# A two-helix minibinder against a 4-vinyl reductase domain

A phenylalanine on one of the target's helices lay near the middle of the binding site, with lysines and a threonine-bearing loop around it. The target was a bacterial 4-vinyl reductase (4VR) domain-containing protein, and the binder had 71 residues. All complexes were modelled, so structures and binding outcomes alike were predictions, not measurements.

Target sequence: MEIKGLIFHSRKEFVVENFGEEGWNNVVASLSREDQALLDEIILTAKWYPFEVGERLDKAIVDILGGGDGRIFKKIGVQSAQRSLTKVHKTFLTPGDPQAFMKKSSIMYKFYYDTGYREYQETGPNSGVITTYEAETFSHPDCLTVIGWYEEALRMCGARRVKGVEEECRAKGGDVCRYRFGWEI

Starting binder: HKTMAQLRPIVNRLIARVDELEFELDAAAGDDDREDEIIQQIEEVQLQAIAVDEQMIAAQERERAEAARNQ

Folding the sequences together gives this model.
Amino acid sequence: MEIKGLIFHSRKEFVVENFGEEGWNNVVASLSREDQALLDEIILTAKWYPFEVGERLDKAIVDILGGGDGRIFKKIGVQSAQRSLTKVHKTFLTPGDPQAFMKKSSIMYKFYYDTGYREYQETGPNSGVITTYEAETFSHPDCLTVIGWYEEALRMCGARRVKGVEEECRAKGGDVCRYRFGWEI
Amino acid sequence: HKTMAQLRPIVNRLIARVDELEFELDAAAGDDDREDEIIQQIEEVQLQAIAVDEQMIAAQERERAEAARNQ
Repeated sequence: MEIKGLIFHSRKEFVVENFGEEGWNNVVASLSREDQALLDEIILTAKWYPFEVGERLDKAIVDILGGGDGRIFKKIGVQSAQRSLTKVHKTFLTPGDPQAFMKKSSIMYKFYYDTGYREYQETGPNSGVITTYEAETFSHPDCLTVIGWYEEALRMCGARRVKGVEEECRAKGGDVCRYRFGWEI
Repeated sequence: HKTMAQLRPIVNRLIARVDELEFELDAAAGDDDREDEIIQQIEEVQLQAIAVDEQMIAAQERERAEAARNQ
């Protein structure tokens, strides 16, 4: 089970920007020697790394910087969307048409995760549901980054009053990760 | 019309091609012109992947409908 190095970069960039280098150093210092050694290496954005290192990093971020809850990961998701959808994933944006974005965005899951698949179901003119099936890589912090990422992506396509709700999460004992989104034009 | 079984390898190859290009992008760090060229190639492959994924979604719907009729 692996995840791309871009995910580690997004965490570090957010933490340094919002908590300083000291905040990042405190998080890394709480990890095992092996995890610290990996994070001290040059992380390549396109290289695959063990998911479990990312999971331990995310848990440390929650515990040390997040006050014991994962809400900061929604903000990490927002920043990640801003950076990826203005550069390498720009082709997915559909200004003025949030539904078109949602319909074509599910293939992006395969770029970042080596297990599972994601489907989108339109539920109305300005609403829909994203479901991730059969993933072996899941954590509640990661689920929150997904919500934040899609909320910001929808805003970048022109949506207003965007709201994403987690209906089911595998990290909480659910069978899938399911997210319902609604917006206004 | 292609089946899910025919389309899945095509999607997988396009995903792998994006991965290769992202690796080249890492290697081109600091060379703005080379980075821009690689990003353009990524965009072209992503457009192909989106189009094939749309075909795959349509094929899945046809196969599900066929299976439902044969129950």

The binder's first helix ran from that phenylalanine, target Phe111, to the target's Leu44–Lys47 loop. Its second helix crossed target residues Lys87 to Phe92 and continued past Ile107 toward Glu119. Each step altered the template, meaning the best design so far, and was judged against it.

## The edge near Glu119

Step 1 made Q60Y on the second helix, where binder Gln60 only grazed target Glu119. The Q60Y variant was a drop, predicted to bind worse. No reliable pose emerged, and so faint an original contact did little to explain the loss.

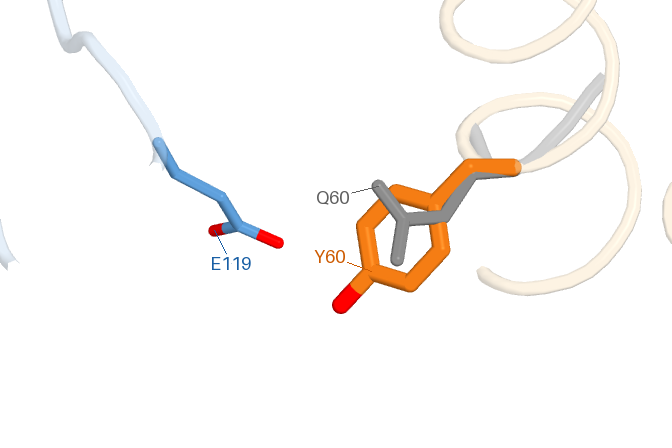
Q60Y overlaid on the template's pose near target Glu119, with the old side chain gray, the new one orange and target residues blue. In every panel, a dashed line is a polar contact in that particular model; some don't hold up in repeat predictions, and the text doesn't count them.

Step 2 tried a smaller ring at the same position, Q60H. With histidine, the binder's predicted hold loosened, and its placement was again uncertain. Rings may have suited this edge less well than flexible glutamine.

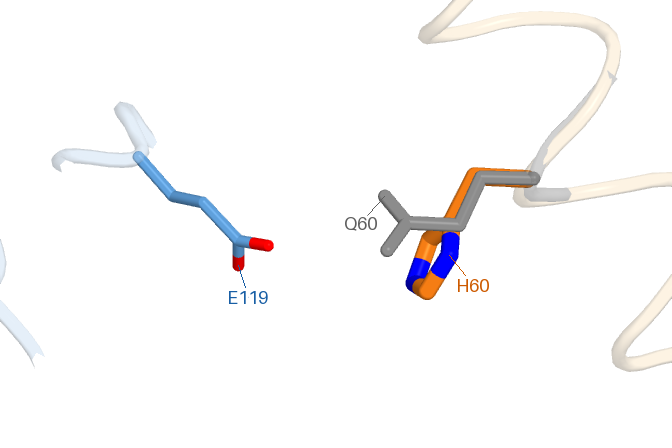
Q60H overlaid on the template's pose near target Glu119.

## Along both helices

Step 3 combined I15L and E43L. Binder Ile15 packed against target Lys110 and Phe111, while Glu43 lay against Lys90 and Thr91, forming a salt bridge with the lysine. Predicted engagement persisted essentially unchanged. Leu15 kept the same partners, Leu43 touched Val88, Lys90 and Thr91, and binder Ala49 settled against Ile107. Added nonpolar contact may have offset the lost salt bridge.

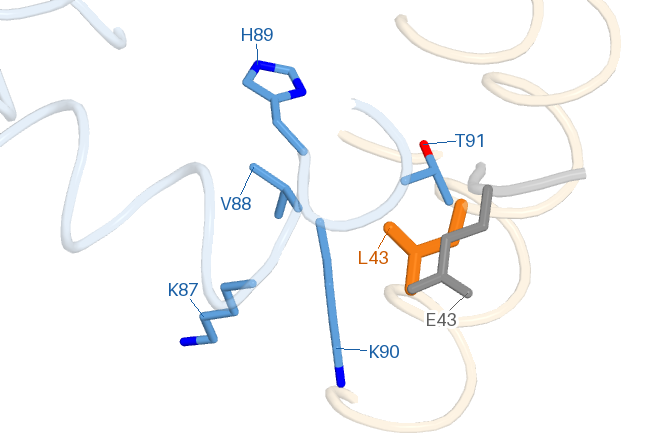
E43L beside target Lys87 through Thr91.

Step 4 made D26S. Binder Asp26 rested on target Leu44 and Thr45, hydrogen bonding to the Thr45 side chain and the backbone of Thr45 and Ala46. This variant was a drop, with weaker predicted binding and no dependable pose. Serine was probably too short to replace a carboxylate accepting several bonds from the loop.

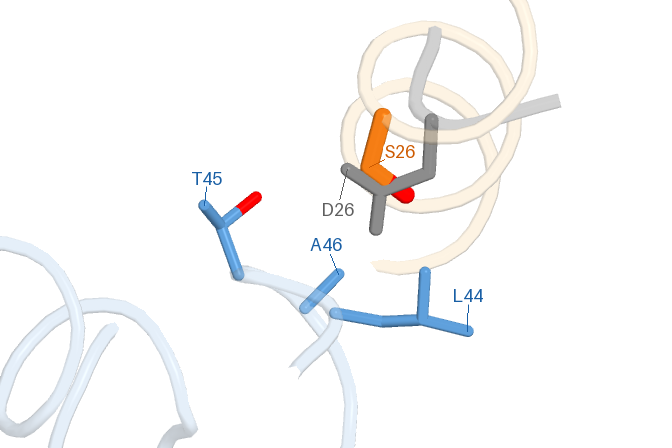
D26S beside target Leu44, Thr45 and Ala46.

Step 5 paired E43Q with A49V, changing the binder's salt-bridge partner for Lys90 and an alanine that brushed target Ile107. With both changes, the modelled hold loosened. The binder could not be placed with confidence. Branched valine may have crowded the interface, but the two effects were not separable.

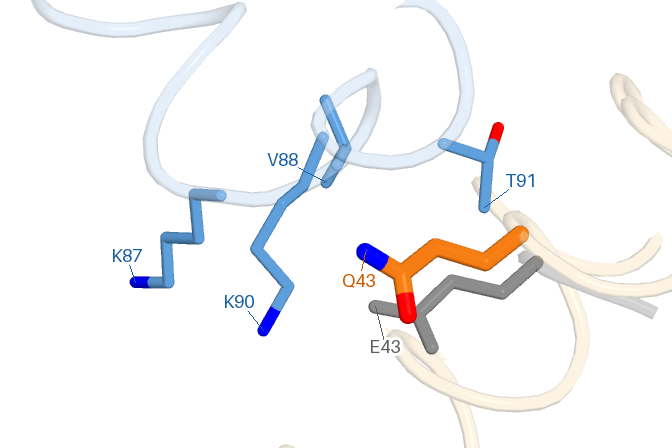
E43Q overlaid on the template's pose near target Lys87, Val88, Lys90 and Thr91.

Step 6 made I15E, replacing the binder isoleucine that lay on target Lys110 and Phe111. Predicted engagement waned sharply, and no convincing pose remained. Despite the nearby lysine, this spot apparently needed hydrocarbon, which both isoleucine and leucine could offer to the phenylalanine ring.

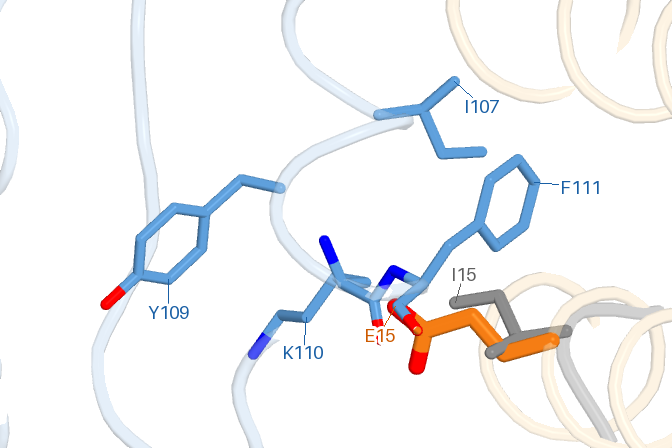
I15E overlaid on the template's pose near target Ile107, Lys110 and Phe111.

Step 7 combined E22D and E43Q, altering the binder glutamates that formed salt bridges with target Lys4 and Lys90, respectively. The variant was a keeper, predicted to bind far better, and became the template. Asp22 retained the Lys4 bridge. Gln43 left Lys90, stayed against Thr91 and hydrogen bonded to the Lys87 backbone. An amide can donate to a backbone carbonyl where a carboxylate cannot, which may have helped, though neither change was tested alone.

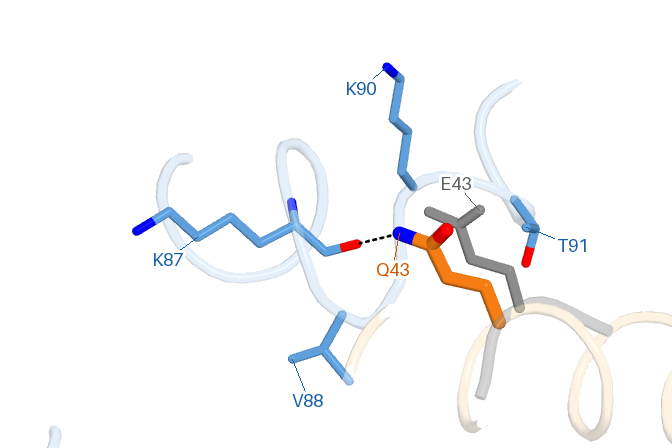
E43Q beside target Lys87, Val88, Lys90 and Thr91.

## Around Phe111 and Phe92

Step 8 made V18S and A49M. Binder Val18 packed against target Phe111, which Ala49 now skimmed from the other helix. With these changes, the predicted hold loosened greatly and the pose became unreliable. Serine could have removed nonpolar cover from the ring, methionine could have crowded it, or both.

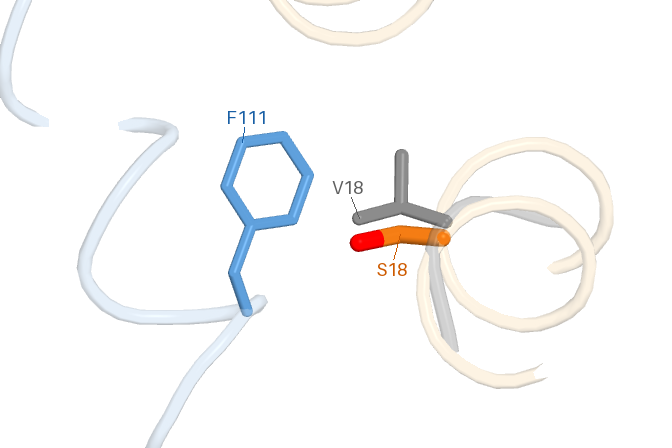
V18S overlaid on the template's pose near target Phe111.

Step 9 joined A49E and Q60K, at binder positions that made only glancing contact with target Phe111 and Glu119. Computed engagement waned steeply, leaving no trustworthy pose. A carboxylate beside the aromatic patch was a plausible cause, although the other replacements of Gln60 had also fared poorly.

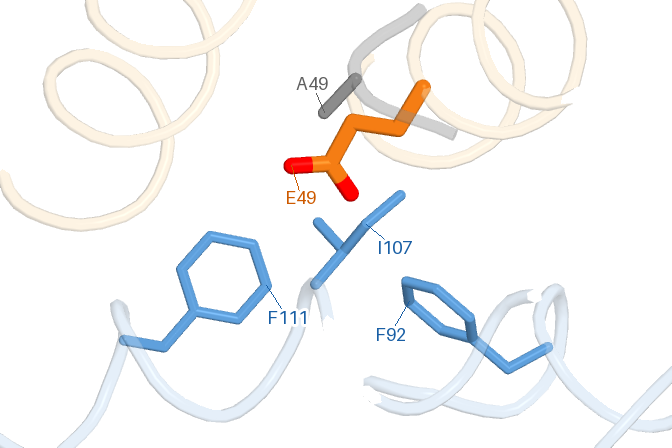
A49E near target Phe92, Ile107 and Phe111.

Step 10 made Q46L. Binder Gln46 hydrogen bonded to target His89 and lay against Phe92 and Phe111. The Q46L variant was a keeper, with better predicted binding, and replaced the template. Leu46 packed against His89, Thr91 and both phenylalanines, suggesting that nonpolar filling was worth more here than glutamine's hydrogen bond.

Other contacts shifted too. Binder Asp19, Asp22 and Phe23 picked up contacts with target Ala46, Thr45 and Leu44, respectively. Asp22 lost its Lys4 bridge, Asp26 its bond to Ala46, and Gln43 its packing on Thr91.

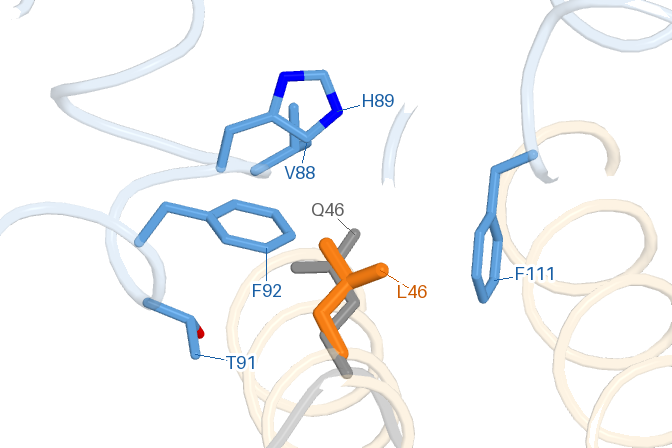
Q46L among target Val88, His89, Thr91, Phe92 and Phe111.

## The Lys87–Phe92 stretch and its flanks

Step 11 made I39V and I42V. Both binder isoleucines touched target Val88, and Ile39 also reached Lys87. With two valines, the predicted hold was about unchanged, so the template stayed. All those contacts survived, implying that the extra methyl groups contributed little.

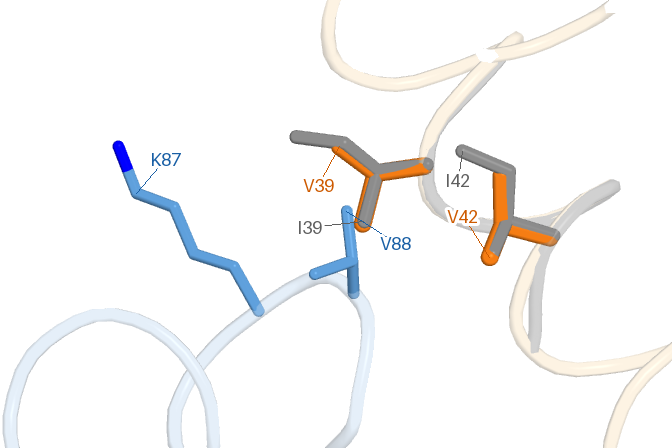
I39V and I42V beside target Lys87 and Val88.

Step 12 combined D26E and L46E. Binder Asp26 bonded to target Thr45, and Leu46 occupied the pocket by Phe92 and Phe111. Predicted engagement waned markedly. Glu26 kept the loop contacts and added a bond to the Ala46 backbone, while Glu46 bonded to His89 and Thr91. However, binder Asp19, Asp22 and Gln43 each lost a contact. Burying a charge against two phenylalanines probably cost more than the new bonds repaid, though the longer Glu26 may have contributed.

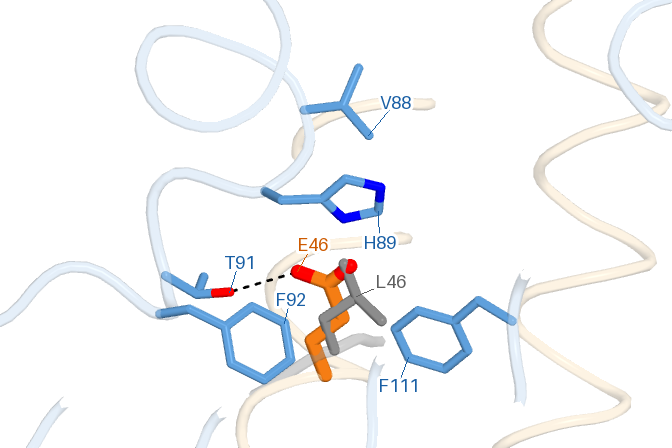
L46E among target Val88, His89, Thr91, Phe92 and Phe111.

Step 13 made Q43A and L46I. Binder Gln43 bonded to the target's Lys87 backbone and, through its own backbone, to Thr91, next to the pocket holding Leu46. The variant was a drop, predicted to bind far worse. Ala43 scarcely reached Thr91, and Ile46 kept Thr91 and Phe92 but lost His89 and Phe111. Several first-helix contacts also disappeared. The missing amide and isoleucine's earlier branching were both plausible causes.

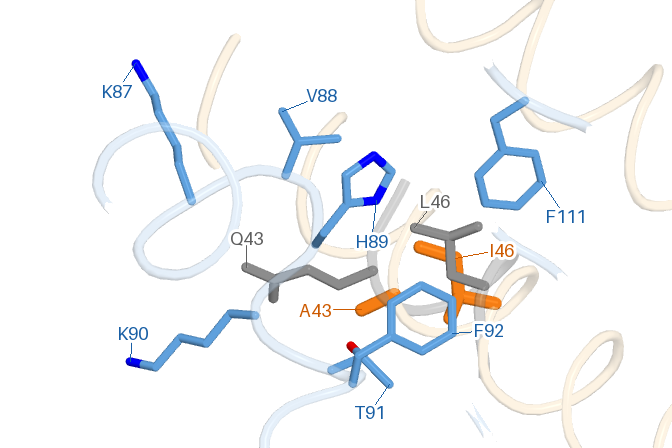
L46I and Q43A beside target Lys87 through Phe92, and Phe111.

Step 14 made Q43L alone, replacing the binder amide that bonded to target Lys87. With leucine, the modelled hold loosened drastically and no pose was convincing. Leucine had been tolerated in step 3, but there it replaced glutamate in a different template. Here it removed a hydrogen bond that the design had apparently come to rely on.

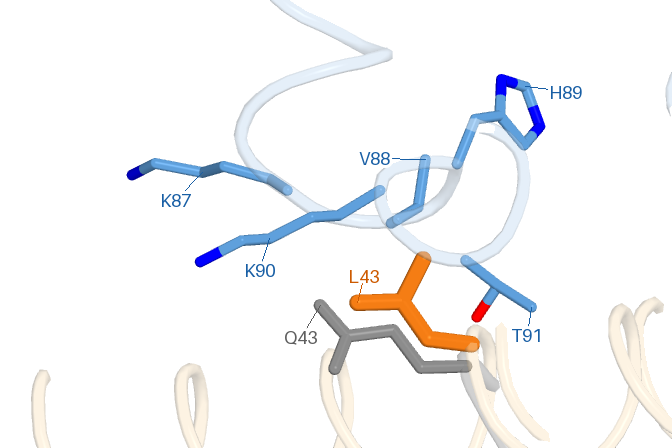
Q43L overlaid on the template's pose near target Lys87 through Thr91.

## Ile107, the loop and the central pocket

Step 15 paired Q43V with D53E, changing the same binder glutamine and an aspartate resting on target Ile107. Predicted engagement waned severely, with no reliable placement. Losing the Gln43 amide could have been enough, so the effect of Glu53 remained unclear.

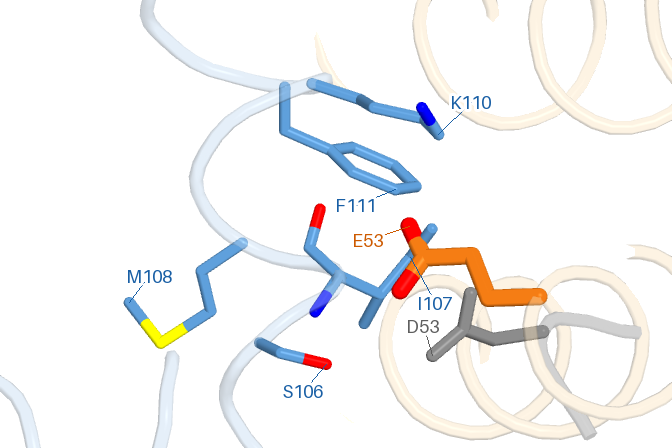
D53E overlaid on the template's pose near target Ser106, Ile107, Lys110 and Phe111.

Step 16 made F23L and D53F. Binder Phe23 covered target Leu44, Ala46 and Lys47, while Asp53 touched Ile107. The variant was a drop, with weaker predicted binding. Leu23 no longer reached Lys47, and Phe53 found no partner beyond Ile107. Binder Ile50 gained Thr91, but Ala49 lost Phe111. Reduced cover of the loop may have mattered, as may the added bulk at position 53.

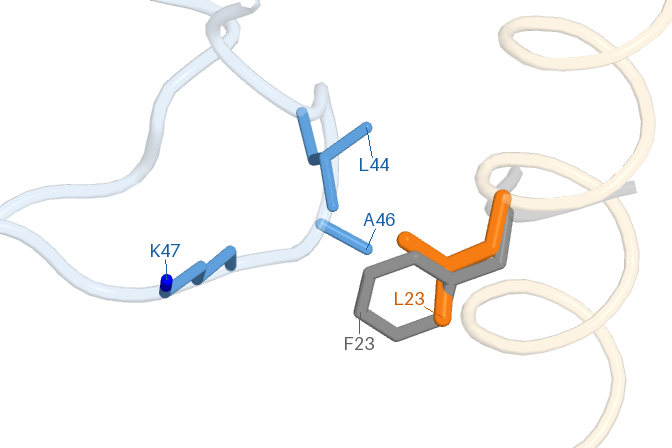
F23L beside target Leu44, Ala46 and Lys47.

Step 17 combined R8Q and L46Y. Binder Arg8 had no stable target contact, whereas Leu46 sat against His89, Thr91, Phe92 and Phe111. With these changes, the predicted hold tightened, and the variant became the template. Tyr46 kept all of leucine's partners, added Val88, and hydrogen bonded to His89 and Tyr112. Gln8 also stayed clear of the target, so tyrosine's combination of ring and hydroxyl was the likelier cause, although it was not tested alone.

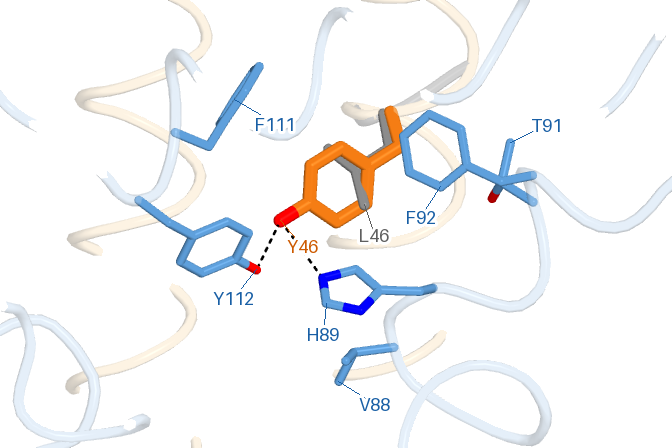
L46Y among target Val88, His89, Thr91, Phe92, Phe111 and Tyr112.

## What the target wanted

The step 17 design was the best overall, carrying R8Q, E22D, E43Q and Q46Y relative to the start. It had a confidently modelled interface and was predicted to bind far better than the starting binder.

Final binder: HKTMAQLQPIVNRLIARVDELDFELDAAAGDDDREDEIIQQIQEVYLQAIAVDEQMIAAQERERAEAARNQ

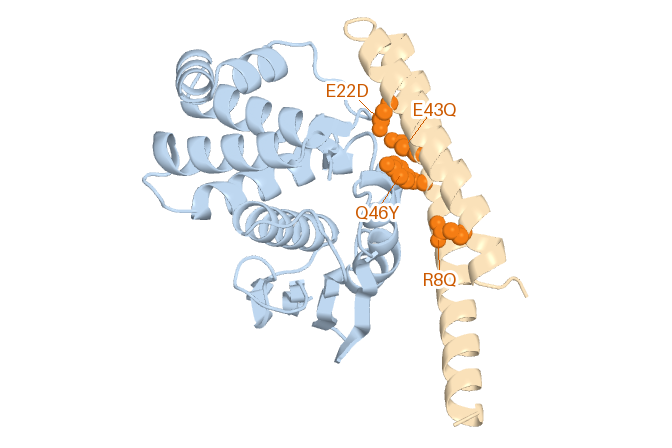
The final complex, with the target pale blue, the binder pale orange and side chains that differ from the start as orange spheres.

The predictions favored a nonpolar center with well-placed hydrogen bonds. Binder position 46 did best as tyrosine, filling the pocket at target Phe92 and Phe111 while bonding to His89 and Tyr112, with leucine next. Position 43 favored glutamine, able to bond to the target's Lys87 backbone. Around Phe111, the better designs kept an aliphatic residue at binder position 15, valine at 18 and a small alanine at 49.

At the target's Leu44–Lys47 loop, the models favored retaining binder Phe23 for packing and Asp26 for hydrogen bonding. Positions 39 and 42 accepted valine or isoleucine. Binder Asp19 and Arg64 formed salt bridges with target Lys4 and Glu119, but their importance went untested.

The predictions argued against charge at binder position 15, serine at 26, rings at 60 and nonpolar replacements for Gln43. Glutamate at 46 and larger residues at 49 also looked unfavorable, though that evidence came only from paired changes.